# Minibinder variants against a Bacillales spermine/spermidine acetyltransferase

A helix-borne tryptophan marks this site on the target, a spermine/spermidine acetyltransferase from Bacillales. The site also includes nonpolar helical surface and acidic residues in strands and loops.

Target sequence: MLHLNTITKENWVKAISLRVREDQTKFVASNAVSLAQLNFLENFHAKGIYHGEEMIGFTLYGIDEDDHEYWIYRMMIDQKHQGKGYGLAAVKLVIDDIKNIKEEHHKTITLSYEPTNEHASYVYRKMGFQEIEGLIIGDEQVARFMFV

Starting 88-residue binder: RRLTREEDAKMEEAAKALEPILLRYQEIATSPLEEVKEFLRSKMKEIAKTPAYKKNKETHALLMIVLFAAFLDPEKIEVVKEVLKEFQ

Computed backbone of the complex, before any changes:
């Protein structure tokens, strides 16, 4: 059973030590960058994804300043823990957390990913995200989850 | 707002270059001040030789200052700034 914990002074080193697969050289996202960015974002949450006491992933999500709806800016599972269904479980955790903290007027969760990232497409579609045809932001495919 | 691809790439290069500090600082955070300074200088000497640092010195400084203030050791932020000035 996975759960989310806030990133703090006690666990942030673990968060920045997490790694994606080695074949993602020039697209390796650093969680350190996300944690630095957090200091310039309002209404965003940086969370470790935990299996028991072990941090196995990282996520950054919150209310986007442009459209005022929830977005997932970052989601990753450490390479040592991939292939175990944790990506699906992590997306569910974030959707459920947003359901619990959002205001009634918030209608969607939005995210984007590289158009060729078939794994991300599979995970998000399975969890109820729908790709928005023709909506590309920064060369990434946008997908949206509707709460009703 | 999301970072542009260019902004993200610069920040990622800087974060990777700073890993020797970011991942190891907690091991010496409670050491005497001169040992903390020497740790930072030693790591910065190696980082300053990299093409990434030479190309985007300001990005490296910003990232280090922000992460120290938010997570690593806010009480030593002035020490961090002093060390960074040695490599500008």
């Amino acid at each position: 059973m996975l759960h989310l914990n806030t990133i703090t002074k006690e666990n942030w080193v673990k968060a920045i030590s997490l790694r994606v697969r080695e074949d993602q050289t020039k697209f390796v996202a650093s969680n350190a960058v996300s944690l630095a960015q957090l200091n310039f974002l309002e209404n965003f949450h940086a969370k470790g994804i935990y299996h028991g006491e072990e941090m196995i992933g990282f996520t950054l999500y919150g209310i986007d300043e442009d459209d005022h709806e929830y977005w997932i800016y970052r989601m990753m599972i450490d390479q040592k823990h991939q292939g175990k269904g944790y990506g699906l479980a992590a997306v569910k955790l974030v959707i459920d957390d947003i359901k619990n903290i959002k205001e009634e007027h918030h209608k969607t969760i939005t995210l984007s990913y590289e158009p060729t990232n078939e794994h991300a497409s599979y995970v998000y579609r399975k969890m109820g995200f729908q790709e928005i045809e023709g909506l590309i932001i920064g060369d990434e495919q946008v997908a949206r989850f509707m709460f009703v | 707002r999301r970072l542009t691809r260019e902004e993200d790439a610069k920040m990622e290069e800087a974060a990777k270059a700073l890993e020797p500090i970011l991942l190891r600082y907690q091991e010496i955070a409670t050491s005497p001040l001169e040992e903390v300074k020497e740790f930072l200088r030693s790591k910065m000497k190696e980082i300053a030789k990299t093409p990434a640092y030479k190309k985007n010195k300001e990005t490296h400084a910003l990232l280090m200052i922000v992460l120290f203030a938010a997570f690593l050791d806010p009480e030593k932020i002035e020490v961090v700034k002093e060390v960074l000035k040695e490599f500008q």

All structures and binding outcomes here come from computation, and none has been measured. Each variant is compared with the parent sequence, the best design up to that point.

## V66→A

Binder V66, in helix 4, rests against target A36, N39 and F40. With alanine, computed binding is essentially unchanged, and the parent stays. A66 keeps the A36 contact and forms a backbone hydrogen bond to N39, suggesting that valine's bulk is dispensable.

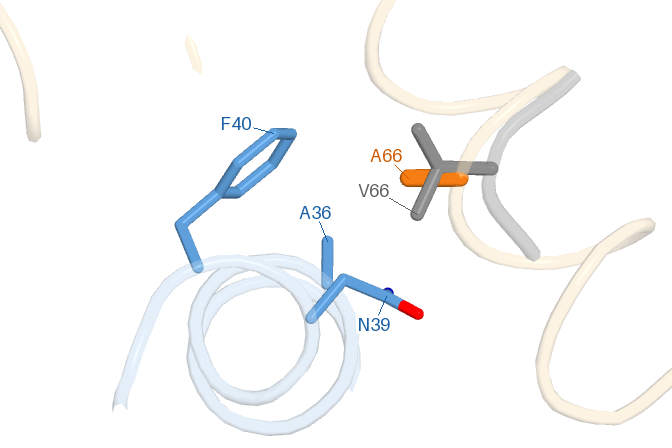
V66→A beside target A36, N39 and F40, with the old side chain gray, the new one orange and target residues blue. Here and below, any dashes link polar atoms that lie close in one sampled model; the text follows the consensus of the predictions, so the two can differ.

## R1→K and A70→F

Binder R1, in the N-terminal loop, lies against target E65 and makes backbone hydrogen bonds to Q37 and E65; binder A70, in helix 4, grazes target K9 and N39. Predicted binding is far weaker. The variant cannot be placed reliably, so contacts offer no explanation.

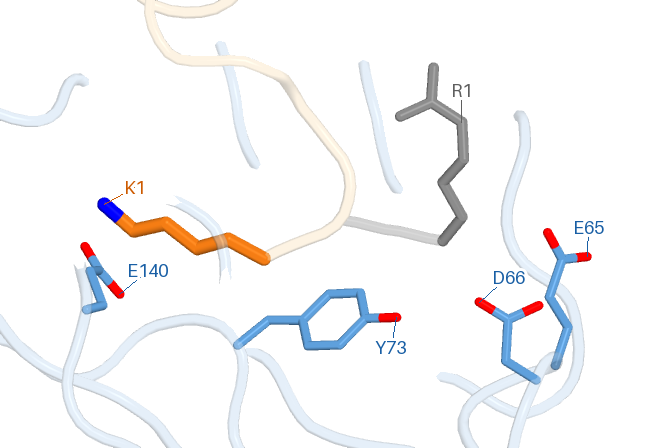
R1→K, overlaid on the earlier pose, near target E65, D66, Y73 and E140.

## R1→K and L63→V

The same loop substitution accompanies a change at binder L63, in helix 4, which only brushes target A32 and A36. Computed binding goes down sharply. Again the pose is uncertain, and neither substitution can be singled out.

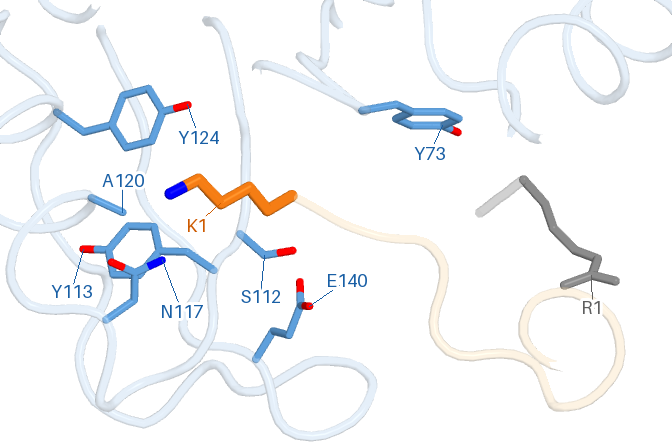
R1→K, overlaid on the earlier pose, with target Y73, S112 and E140 among the residues drawn.

## D8→I

Binder D8, in helix 1, scarcely reaches target V33 and R74. The modelled interface improves greatly, and this variant becomes the parent sequence. I8 meets target A29, while binder Y25 gains target K9 and binder L62 gains target F40, although binder R5 loses its salt bridge to target D139. Removing a charge beside nonpolar surface probably helps the helix settle.

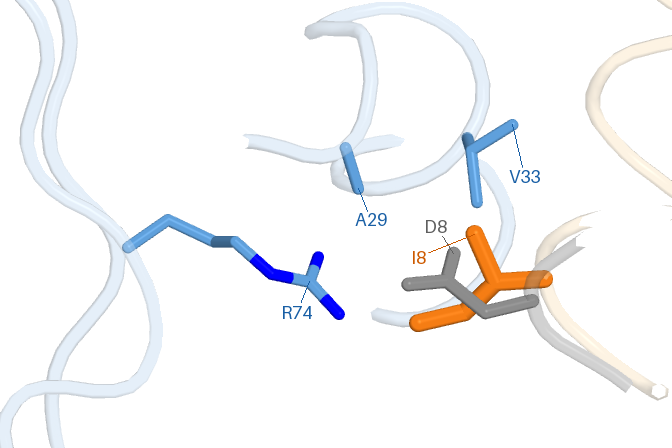
D8→I beside target A29, V33 and R74.

## F71→M

Binder F71, in helix 4, sits against target T8, K9 and W12. Methionine is predicted to impair binding severely. It touches target W12 and L35, and binder L72 gains W12, but binder Y25 loses target K9, W12 and V13. A flexible chain may support this cluster less well than a ring.

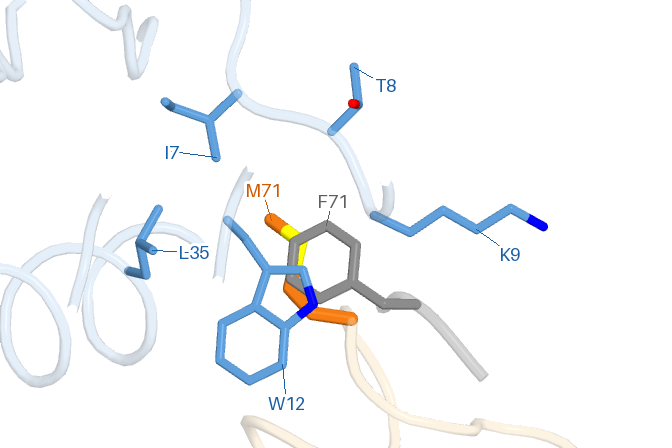
F71→M among target I7, T8, K9, W12 and L35.

## F71→Y

Tyrosine adds a hydroxyl to the same binder ring beside target T8, K9 and W12. Predicted binding is weaker. Contacts shift as with methionine, including the losses at binder Y25. The retained ring may limit the damage, while the hydroxyl probably fits poorly.

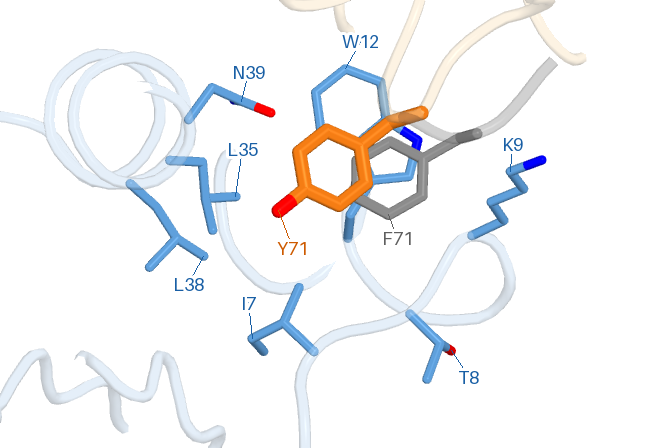
F71→Y with nearby target residues including W12, L35, L38 and N39.

## V66→A and L67→I

In helix 4, binder V66 contacts target A36, N39 and F40, and binder L67 contacts target W12, L35 and A36. Computed binding goes up, and both substitutions are carried forward. I67 adds target A32, A66 keeps A36 and F40 with a backbone hydrogen bond to N39, and binder L22 reaches target W12. Since V66→A alone was neutral in an earlier parent, isoleucine's shape may be what helps, but it is not tested separately.

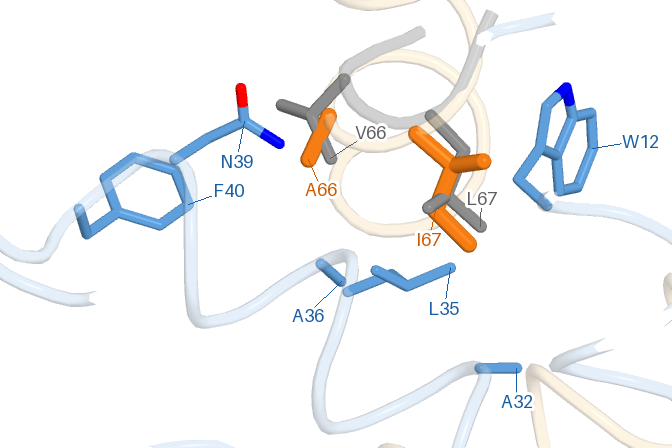
L67→I and V66→A against target W12, A32, L35, A36, N39 and F40.

## F71→I

A branched aliphatic side chain replaces the binder ring that meets target T8, K9 and W12. The variant is expected to be a much weaker binder. No dependable pose emerges, though the result fits a preference for phenylalanine's flat ring.

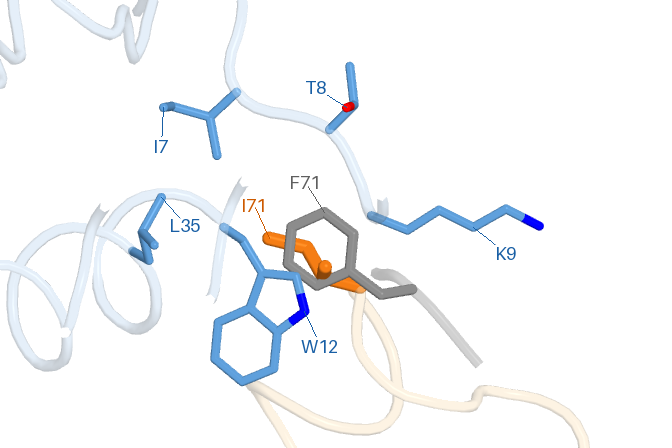
F71→I with target I7, T8, K9, W12 and L35.

## R5→K

Binder R5, in helix 1, leans on target E114 and forms salt bridges with E114 and E140. Lysine is predicted to improve binding and enters the parent sequence. It retains the E114 bridge, and binder R1 gains contact with target E65. A slimmer cation may suit this acidic patch, though the contacts do not clearly explain the gain.

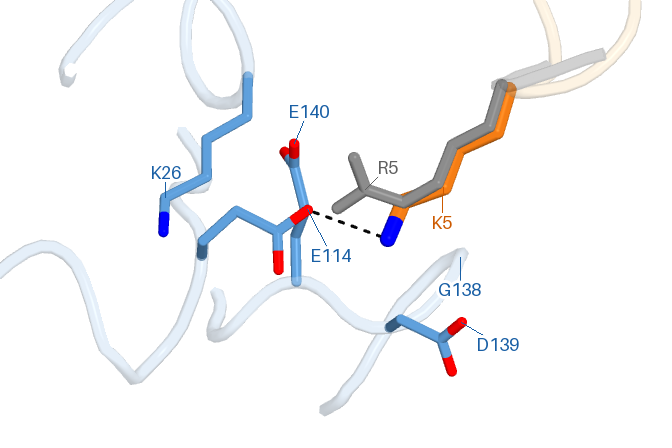
R5→K near target E114, D139 and E140.

## R1→K and L22→F

Binder R1 engages target Q37 and E65, while binder L22, in helix 1, touches target W12 and I16. The modelled interface deteriorates markedly. K1 keeps the backbone hydrogen bonds and adds one to target Y73 but no longer lies against E65, and F22 loses I16. Either loss could contribute.

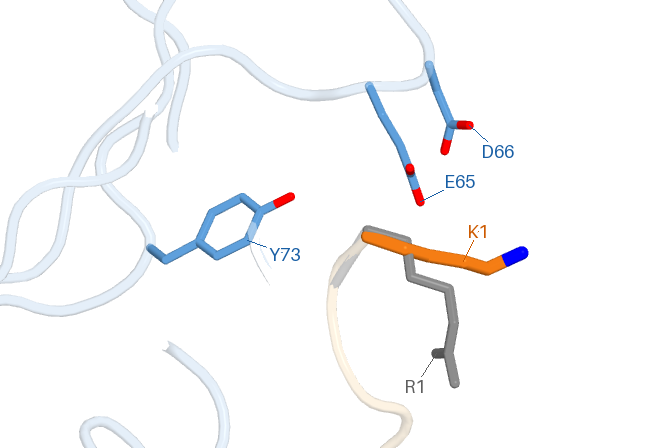
R1→K beside target E65, D66 and Y73.

## L22→F

Here binder L22, against target W12 and I16, changes alone. Predicted binding holds about level, and the parent is retained. F22 keeps both contacts, while binder L23 loses target I16 and binder I67 loses target L35. The preceding drop therefore seems to involve R1→K, alone or in combination.

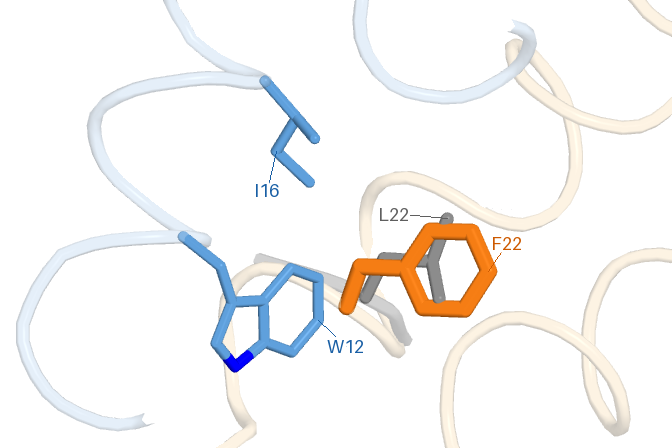
L22→F against target W12 and I16.

## R2→K and L63→Y

Binder R2, in the loop, lies along target W71 and Y73 with a backbone hydrogen bond to Y73; binder L63 touches target A36. Computed binding goes down steeply. K2 gives up W71 and that bond, but hydrogen bonds to target S112 and pairs with E140, while Y63 spans target A32 and A36. Among other shifts, binder Y25 loses target W12. Lost arginine–aromatic packing or crowding by tyrosine could be responsible.

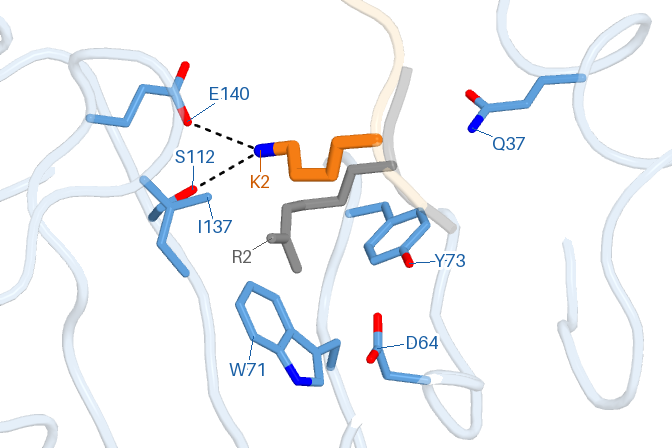
R2→K with target residues including W71, Y73, S112 and E140.

## R1→K and A69→S

Binder R1 contacts target Q37 and E65, whereas binder A69, in helix 4, has no consistent partner. The modelled interface is about as good as before, and neither substitution is kept. K1 makes backbone hydrogen bonds to target Q37 and Y73 and a salt bridge to target D66; S69 stays unengaged. Lysine's effect at this position apparently depends on context.

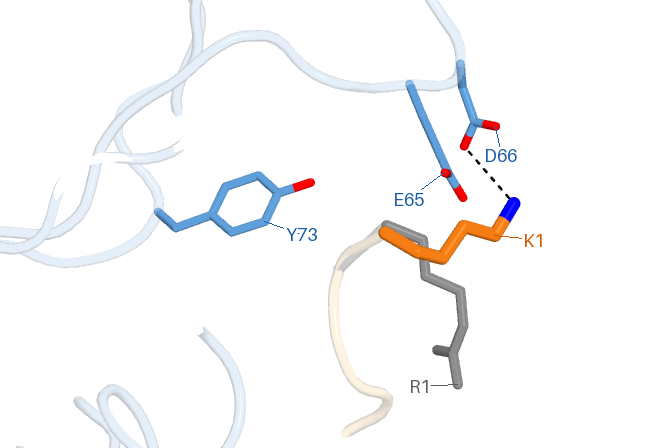
R1→K near target E65, D66 and Y73.

## L3→F and F71→L

Binder L3, in the loop, touches target Q37, and binder F71 meets target T8, K9 and W12. Together the substitutions are predicted to impair binding greatly. F3 keeps Q37, but L71 shifts to target I7 and L35. Leaving W12 is a plausible cause, though F3 may contribute.

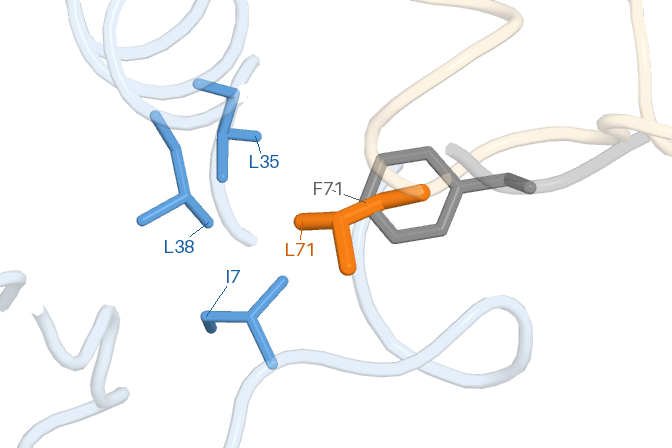
F71→L, with the old binder overlaid on the new pose, near target I7, L35 and L38.

## K5→H and Y25→I

Binder K5 pairs with target E114, and binder Y25, also in helix 1, covers target K9, W12 and V13. Predicted binding is much weaker. H5 trades the salt bridge for contact with target D139 and a hydrogen bond to E140, while I25 retains only W12. Reduced positive charge and lost aromatic surface may both matter.

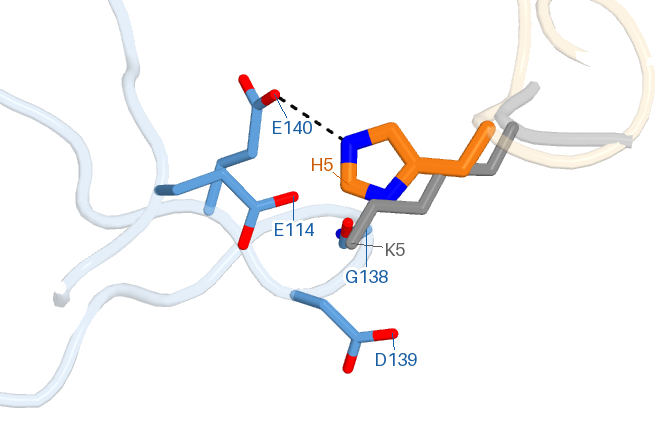
K5→H beside target E114, G138, D139 and E140.

## L63→V and A69→S

Binder L63 rests on target A36, and binder A69 has no lasting contact. Computed binding goes up, and both substitutions are kept. V63 still meets A36, S69 just reaches target N39, and binder M11 gains target A36. The smaller valine may allow a closer approach, but neither substitution is tested alone.

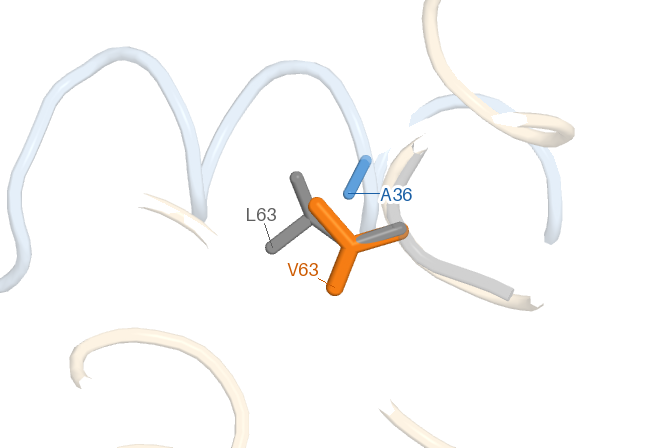
L63→V against target A36.

## The design with R5→K, D8→I, L63→V, V66→A, L67→I and A69→S

This last variant is the best overall. Its interface is modelled with confidence, and it is expected to be a far stronger binder than the start.

Final sequence: RRLTKEEIAKMEEAAKALEPILLRYQEIATSPLEEVKEFLRSKMKEIAKTPAYKKNKETHALVMIAIFSAFLDPEKIEVVKEVLKEFQ

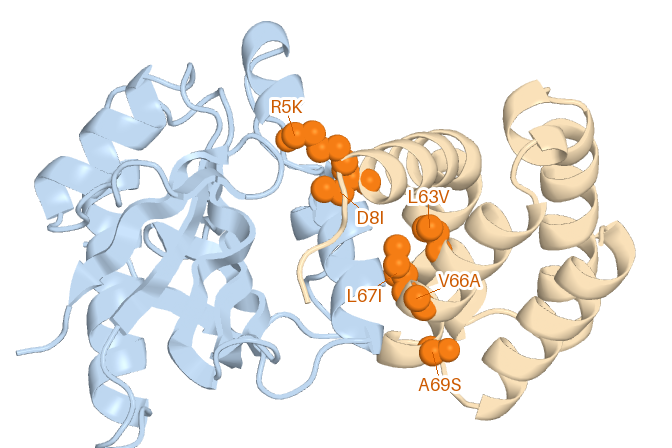
The final complex, with the target pale blue, the binder pale orange and side chains that differ from the start as orange spheres.

The predictions favor enclosing target W12 with nonpolar and aromatic side chains, supplied by binder L22, Y25, I67, F68 and F71. Position 71 favors phenylalanine: methionine, isoleucine and, less severely, tyrosine each lower computed binding. Along target A29 to F40, the preference is for isoleucine over aspartate at binder position 8, and for compact nonpolar residues at 63, 66 and 67.

At the acidic patch, the predictions favor positive side chains, with binder R1 against target E65, binder R2 along target W71 and Y73, and binder K5 pairing with target E114 and E140. They argue against replacing binder F71 or placing an acid at position 8. Paired substitutions suggest, less firmly, caution with lysine at binder positions 1 and 2, histidine at 5, isoleucine at 25 and tyrosine at 63.